Nanobody substitutions against a bacterial universal stress protein

The target was a bacterial universal stress protein: MFKKILIVVDNSEVMKDAVEYTTTLFPDAFFYLFSIINLGSFSGFYTKAVYKEMNQLSQETFLMLEGLLEKKSIQFTTETEVGDPVSEVLSFARNNGVDLIVMETHAGITANKIKLGKTTFSMIMHSSIPVLLLGEDLKPNPSPRILHPTTGSKYSELATQITGEVAAQWKSTIDVLVLSGDKESVKTRVEGILANSKAKGNFSFAEHGKEVSSVISQASNADIIIGSRGSPRKSYKLRFIFRPLALDPHIRLIVAFLPKPFLLVCD

The starting nanobody, numbered sequentially along its chain, was: DVQLQASGGGSVQAGGSLRLSCVASQNIVGTVEMGWYRQVPGSQRERVALIYRDRIDYAGSVEGRFTISRDNAKNSIYLQMNNLKPEDSAVYYCRANLDWLYWGQGTQVTVSS

A model of the two together, with the target as the first chain:
Amino acid sequence: MFKKILIVVDNSEVMKDAVEYTTTLFPDAFFYLFSIINLGSFSGFYTKAVYKEMNQLSQETFLMLEGLLEKKSIQFTTETEVGDPVSEVLSFARNNGVDLIVMETHAGITANKIKLGKTTFSMIMHSSIPVLLLGEDLKPNPSPRILHPTTGSKYSELATQITGEVAAQWKSTIDVLVLSGDKESVKTRVEGILANSKAKGNFSFAEHGKEVSSVISQASNADIIIGSRGSPRKSYKLRFIFRPLALDPHIRLIVAFLPKPFLLVCD
Amino acid sequence: DVQLQASGGGSVQAGGSLRLSCVASQNIVGTVEMGWYRQVPGSQRERVALIYRDRIDYAGSVEGRFTISRDNAKNSIYLQMNNLKPEDSAVYYCRANLDWLYWGQGTQVTVSS
Repeated sequence: MFKKILIVVDNSEVMKDAVEYTTTLFPDAFFYLFSIINLGSFSGFYTKAVYKEMNQLSQETFLMLEGLLEKKSIQFTTETEVGDPVSEVLSFARNNGVDLIVMETHAGITANKIKLGKTTFSMIMHSSIPVLLLGEDLKPNPSPRILHPTTGSKYSELATQITGEVAAQWKSTIDVLVLSGDKESVKTRVEGILANSKAKGNFSFAEHGKEVSSVISQASNADIIIGSRGSPRKSYKLRFIFRPLALDPHIRLIVAFLPKPFLLVCD
Repeated sequence: DVQLQASGGGSVQAGGSLRLSCVASQNIVGTVEMGWYRQVPGSQRERVALIYRDRIDYAGSVEGRFTISRDNAKNSIYLQMNNLKPEDSAVYYCRANLDWLYWGQGTQVTVSS
């Protein structure tokens, strides 16, 4: 169960909705509201003026979020840093025992191209802990219907375990979509993992070559998707050569096109 | 620019206590986010304690042992460190978040077993 949750705070109009959504799912967690001021290429005498403006906006956003969280009796703290967003979030998460990172995705806005925000993509590629990706039009739901796409491999076991645990807590249904592998073997393995949380899944099976379209089709009946990023990187040389391919192309497409919250399990 | 002067470090045996002080060169205590951070060589700085308006927060590793406080009249923040452990050994820095992130010069804390 997630106990220490980091929310990447920006100054977007939807930040209140993201916090409301997340705290509805995890009302007993401790929250870090984390703002990173990325000065990028700013330098010289403008740097402090830019920082001051960005910091003032962040502090105004914090005050609004603090009011929301205090009314809900949710425990939290705030943190401001300067630097690269991905580096700062992952370092903070490691040092403070954060077990879930929550961030907005800025994907799928352009009609004819797949675009995943640079920070979102880099976070997905480098995180060692789960990342909850939130889109627009969030609707708080304490009992969301779960879609769990899985291959049943050992690399997806943590995602299946998390699915069972949160489904028990949320009292949610689980639709398991098996993407590959032997149907009976994968079903039995997934059922065994879900049973540790006394959870049961409704199973369906994707046809070979239709994995992404099957997830997209079934997502219309789900409120949240929980899946695995895939195999951990093992060989430095092989992983470095295939770094652009380290993120499963199916996951990239699913995150980019689906307007659903996506809990991506990274380990 | 704001200058922060940290002091109060030293050597102590495990279970001992130390009190750190940080004096700001401008009247900012009570109005801006301030905190104590620590760094072990080869690692990034980590936050130990934060004070901002009526909110005080601690890292889990020090909660119950460390206490941050402020004295607006002396333009200072403090860190009372009790029941010190060898893993608390680090250089401690104070920070203020104003029109920049201002850091004090570090003060060394060494806890021997």

All structures and changes in binding described here were predicted by computer, and none was measured in the lab.

The first mutant was Y52S/D99A. The nanobody's Tyr52, in CDR2, had grazed the target's Gln59, while Asp99, in CDR3, had rested against the target's Lys52. The modelled interface deteriorated sharply, leaving no reliable binding pose. Losing a negative charge beside that lysine may have mattered, although either substitution could have been responsible.

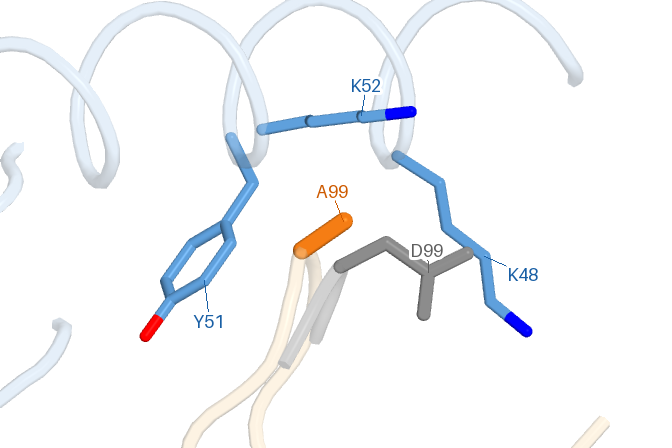
D99A overlaid on the parent's pose near target Lys48, Tyr51 and Lys52, with the old side chain gray, the new one orange and target residues blue. Here and below, any dashes link polar atoms that lie close in one sampled model; the text follows the consensus of the predictions, so the two can differ.

Next came D57Q/L101F. Asp57 in CDR2 had hydrogen-bonded to the target's Thr77, and Leu101 in CDR3 had packed against its Tyr51, Glu81 and Val82. This mutant fared much worse and could not be placed with confidence. Both replacements were larger, so crowding was a possible cause.

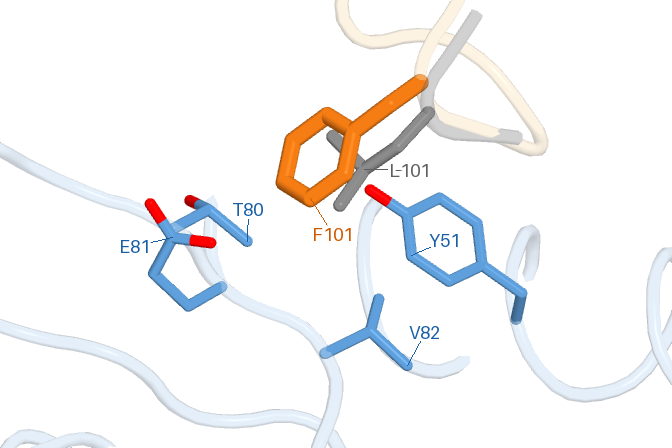
L101F beside target Tyr51, Thr80, Glu81 and Val82.

N97D altered a CDR3 asparagine that hydrogen-bonded to the target's Tyr51 and Asn55. The modelled interface deteriorated greatly, with no dependable pose. Aspartate has nearly the same shape, so the likely trouble was the lost hydrogen-bond donor or the added charge near an acidic surface.

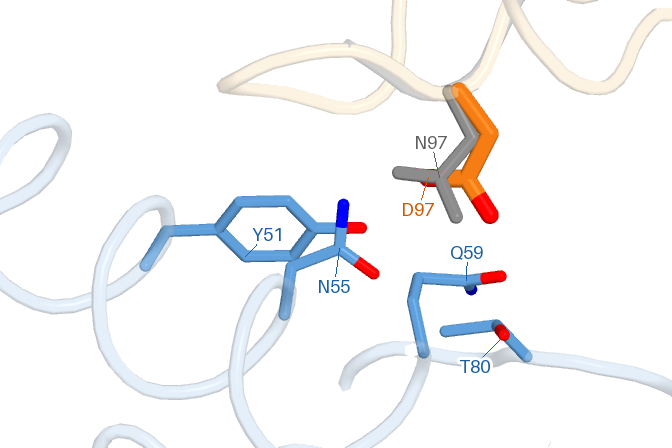
N97D overlaid on the parent's pose near target Tyr51, Asn55, Gln59 and Thr80.

R53Y/D99G changed Arg53 in CDR2, which brushed the target's Leu63, and Asp99, which lay against its Lys52. A large deterioration followed, and the pose became uncertain. Glycine may have loosened CDR3 as well as removing a charge, but its effect could not be separated from the tyrosine's.

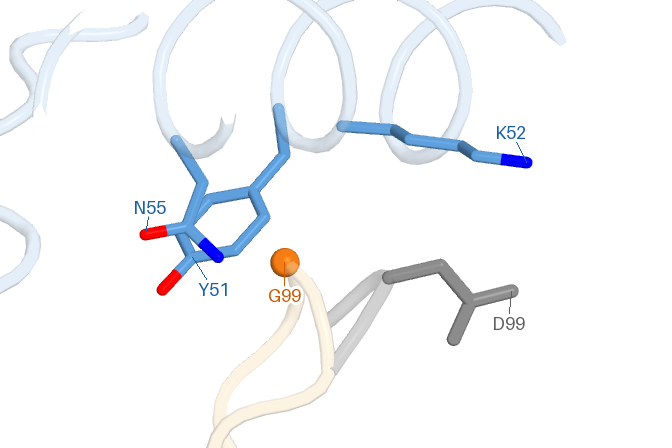
D99G overlaid on the parent's pose near target Tyr51, Lys52 and Asn55.

L98A/W100M lay wholly within CDR3. The backbone of Leu98 had hydrogen-bonded to the target's Asn55, and Trp100 had covered its Leu39, Thr47, Lys48 and Tyr51. The modelled interface improved, making this the parent sequence. Ala98 only skimmed the target, and Met100 kept its predecessor's partners except Leu39. Contacts were lost, so they did not explain the gain; perhaps smaller side chains let the loop settle more easily.

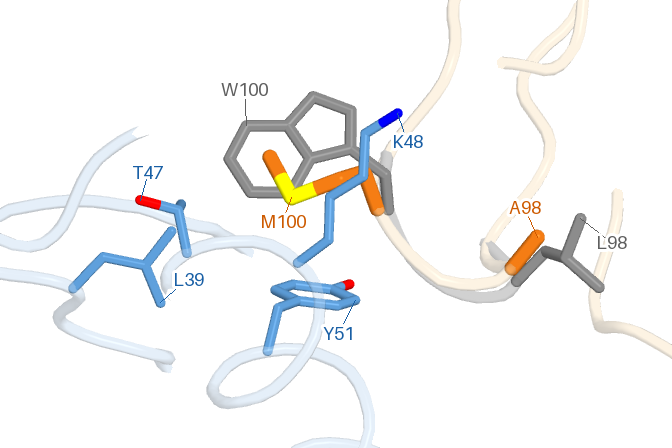
W100M and L98A, shown with target Leu39, Thr47, Lys48 and Tyr51.

E33N/M100W replaced Glu33 in CDR1, which lightly touched the target's Thr78, and Met100, which packed on its Thr47, Lys48 and Tyr51. Here the modelled interface deteriorated. Tryptophan regained Leu39 and Asn33 stayed near Thr78, while the nanobody's Arg55 traded a salt bridge with target Glu66 for a hydrogen bond to the Phe76 backbone. The result fitted a preference for methionine, though Asn33 may have contributed.

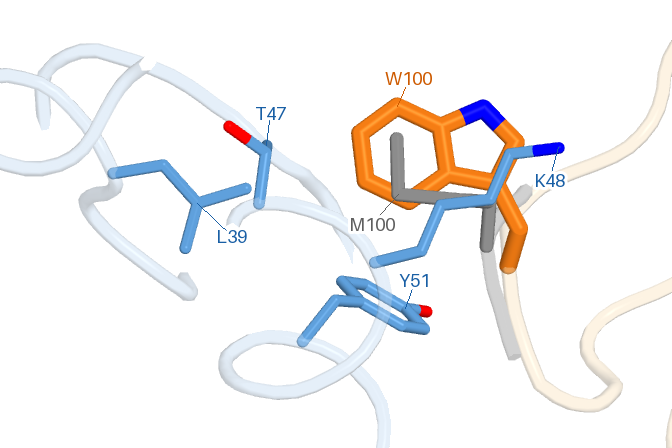
M100W beside target Leu39, Thr47, Lys48 and Tyr51.

R55Y/R95V replaced two arginines. Arg55 in CDR2 had paired with the target's Glu66 and leaned on its Phe76. Arg95 in CDR3 had formed salt bridges with target Glu79 and Glu81 and a hydrogen bond to the Thr80 backbone. The modelled interface deteriorated severely, and no trustworthy pose emerged. Neutral side chains could not pair with those glutamates, which probably accounted for the loss.

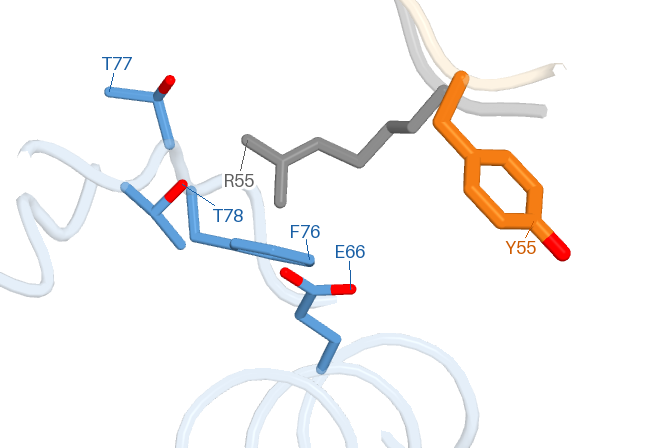
R55Y overlaid on the parent's pose near target Glu66, Phe76, Thr77 and Thr78.

In L50I/D99S, both original residues made only glancing contact, Leu50 of CDR2 with the target's Thr78, and Asp99 with its Lys48, Tyr51 and Lys52. The prediction was far poorer, with no settled pose. Such light contacts explained little. Every mutant lacking Asp99 had fared badly, suggesting that its charge mattered, but each had carried a second substitution.

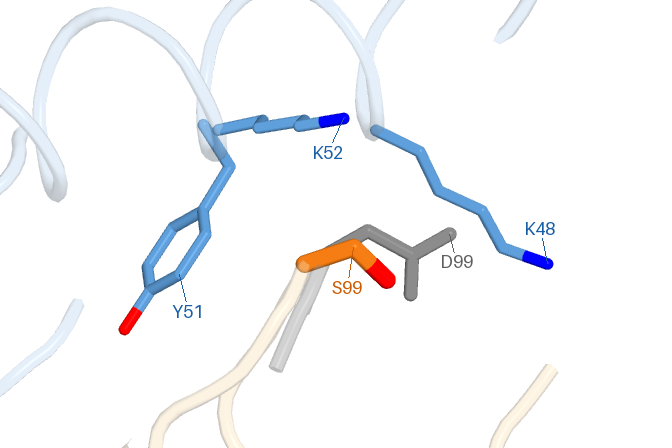
D99S beside target Lys48, Tyr51 and Lys52.

Y52R changed only the CDR2 tyrosine that grazed the target's Gln59. The modelled interface improved, and this mutant became the parent sequence. Arg52 formed a salt bridge with target Glu66 and a hydrogen bond to Thr78, while the nanobody's Arg55 now paired with target Glu70. Each of these helical glutamates thus had its own arginine, the likely source of the gain.

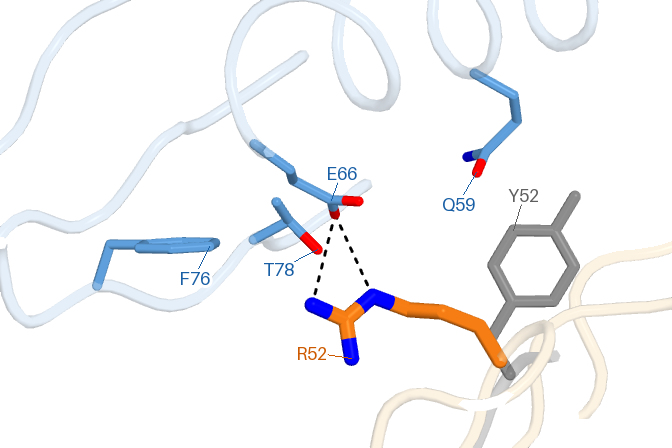
Y52R beside target Gln59, Glu66, Phe76 and Thr78.

R95Y addressed the arginine that held the target's Glu79, Glu81 and Thr80 backbone. With this single substitution, the modelled interface deteriorated drastically and had no credible pose. Tyrosine is long and can donate a hydrogen bond, so the positive charge was probably what it failed to supply.

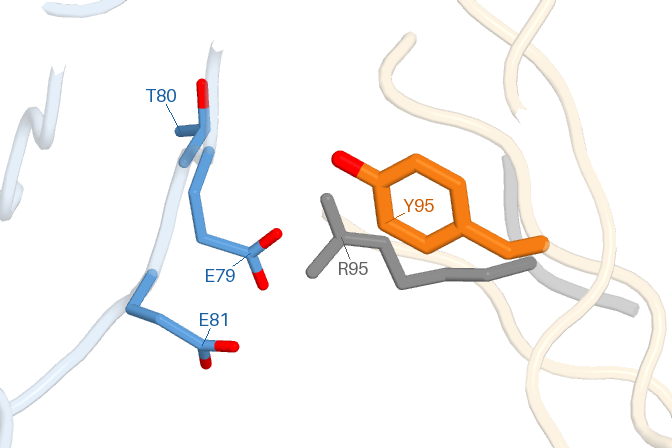
R95Y beside target Glu79, Thr80 and Glu81.

D57H replaced the aspartate hydrogen-bonded to the target's Thr77. The result was a steep deterioration. His57 packed on target Phe76 and Thr77 without that bond, and the nanobody's Arg55 lost its hold on Phe76. In this setting, the ring may have competed with the arginine for space.

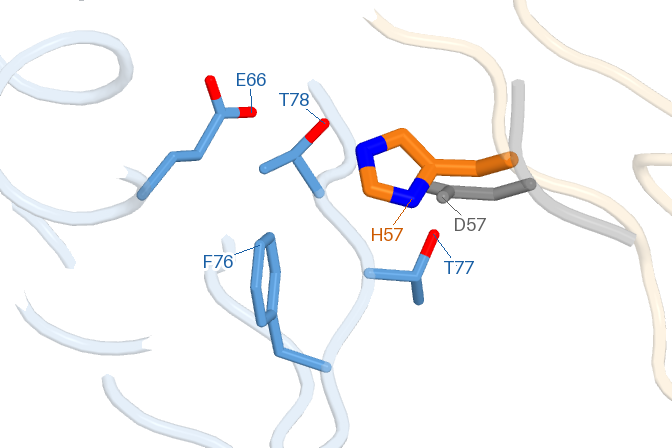
D57H beside target Glu66, Phe76, Thr77 and Thr78.

R55G removed the side chain that paired with the target's Glu70 and lay against its Phe76. The modelled interface deteriorated heavily, leaving the pose unresolved. Glycine could provide neither charge nor packing, and it may also have made CDR2 more flexible.

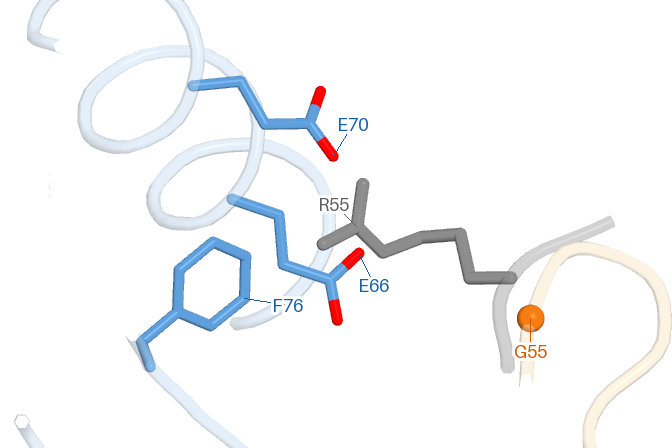
R55G beside target Glu66, Glu70 and Phe76.

R55L/N97D changed that same arginine, along with the asparagine bonded to the target's Tyr51 and Asn55. This too was far worse than the parent sequence, with no convincing pose. Since N97D alone had been damaging earlier, the mutant revealed little about leucine at position 55.

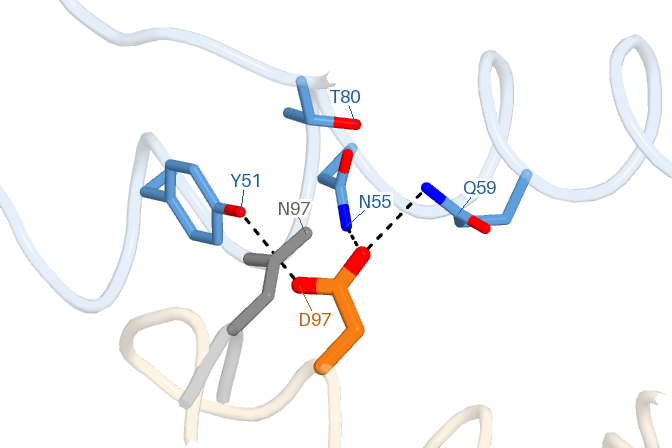
N97D beside target Tyr51, Asn55, Gln59 and Thr80.

L50H/D57H put two histidines into CDR2, where Leu50 had skimmed the target's Thr77 and Thr78 and Asp57 had hydrogen-bonded to Thr77. The modelled interface improved, and the pair joined the parent sequence. His50 lightly touched target Thr77, Thr78 and Glu79, while His57 packed on Phe30 and Thr77, leaving Phe76 to the nanobody's Arg55. The nanobody's Glu33 gained hydrogen bonds to target Gln59 and Thr80, despite approaching the like-charged Glu79. Because D57H alone had been so harmful, His50 made the difference, possibly by repositioning its neighbors.

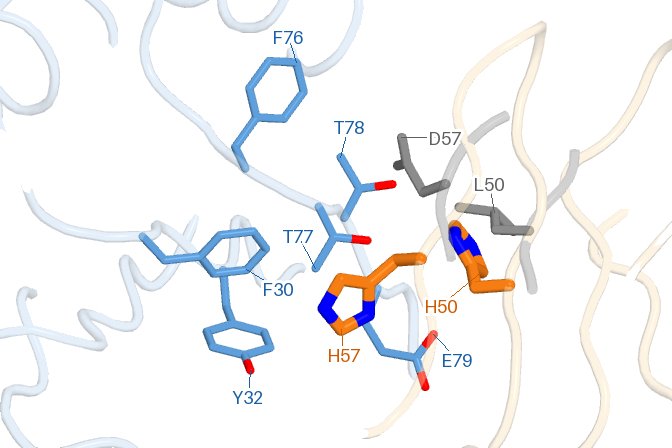
D57H and L50H, shown with target Phe30, Tyr32, Phe76, Thr77, Thr78 and Glu79.

H50I exchanged the histidine that brushed the target's Thr77, Thr78 and Glu79. The modelled interface deteriorated. Ile50 touched the same residues, and the nanobody's Arg55 gained a salt bridge with target Glu66. However, the nanobody lost the hydrogen bonds from Glu33 to Gln59 and Thr80, and from Asn97 to Thr80. Histidine therefore seemed to support a polar network that neither leucine nor isoleucine sustained.

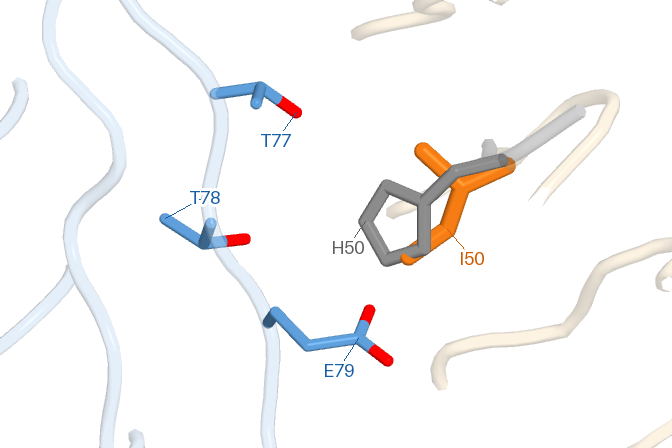
H50I beside target Thr77, Thr78 and Glu79.

R53Y/R95E changed Arg53, which now packed on the target's Leu63, and Arg95, still engaged with its Glu79, Thr80 and Glu81. The modelled interface deteriorated by a wide margin. Tyr53 kept the Leu63 contact, but Glu95 found no lasting partner. Reversing the charge opposite two glutamates was the likelier cause, consistent with the other replacements of Arg95.

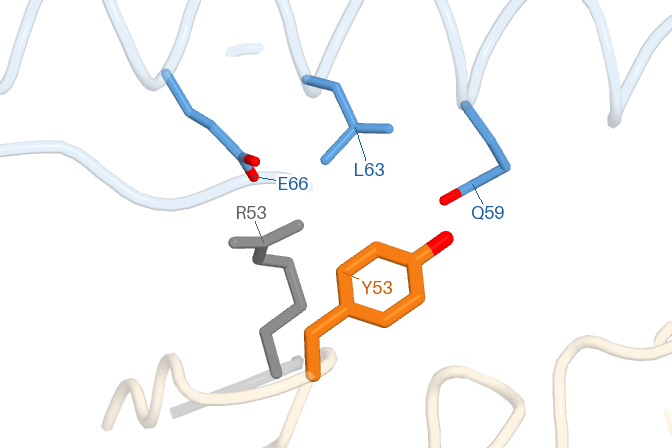
R53Y beside target Gln59, Leu63 and Glu66.

The best design carried L50H/Y52R/D57H/L98A/W100M. Its modelled interface was confidently placed and far better than the starting one, and its sequence was: DVQLQASGGGSVQAGGSLRLSCVASQNIVGTVEMGWYRQVPGSQRERVAHIRRDRIHYAGSVEGRFTISRDNAKNSIYLQMNNLKPEDSAVYYCRANADMLYWGQGTQVTVSS

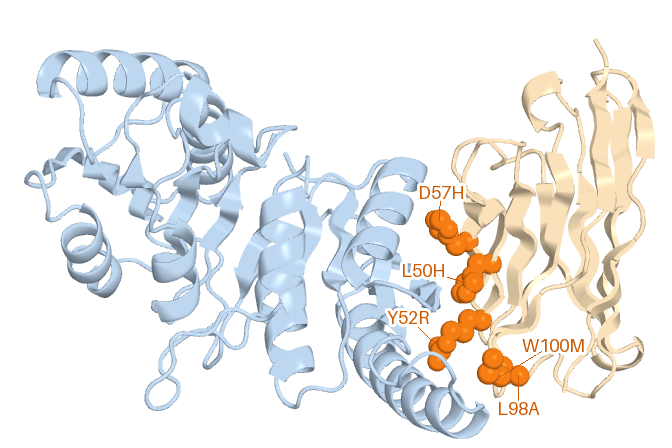
The final complex, with the target pale blue, the nanobody pale orange and side chains that differ from the start as orange spheres.

Overall, the predictions favored a binder that met this target's glutamates with arginines: Arg95 at Glu79 and Glu81, Arg52 at Glu66, and Arg55 at Glu70 and Phe76. The nanobody's framework residues Tyr37 and Arg47 also engaged Glu79, though they were never varied. Position 97 favored a neutral amide able to hydrogen-bond to the target's Tyr51, Asn55 and Thr80, and histidine at 57 was favored when accompanied by histidine at 50.

Near the target's Lys48, Tyr51 and Lys52, the preferred CDR3 combined a small Ala98, an acidic Asp99 and the flexible, nonpolar Met100 and Leu101, although none was tested alone. The predictions argued against removing the positive charge at 55 or 95, placing an acid at 97, or introducing His57 by itself. They also discouraged judging a residue solely by its own contacts, since His50 made only light ones and still mattered.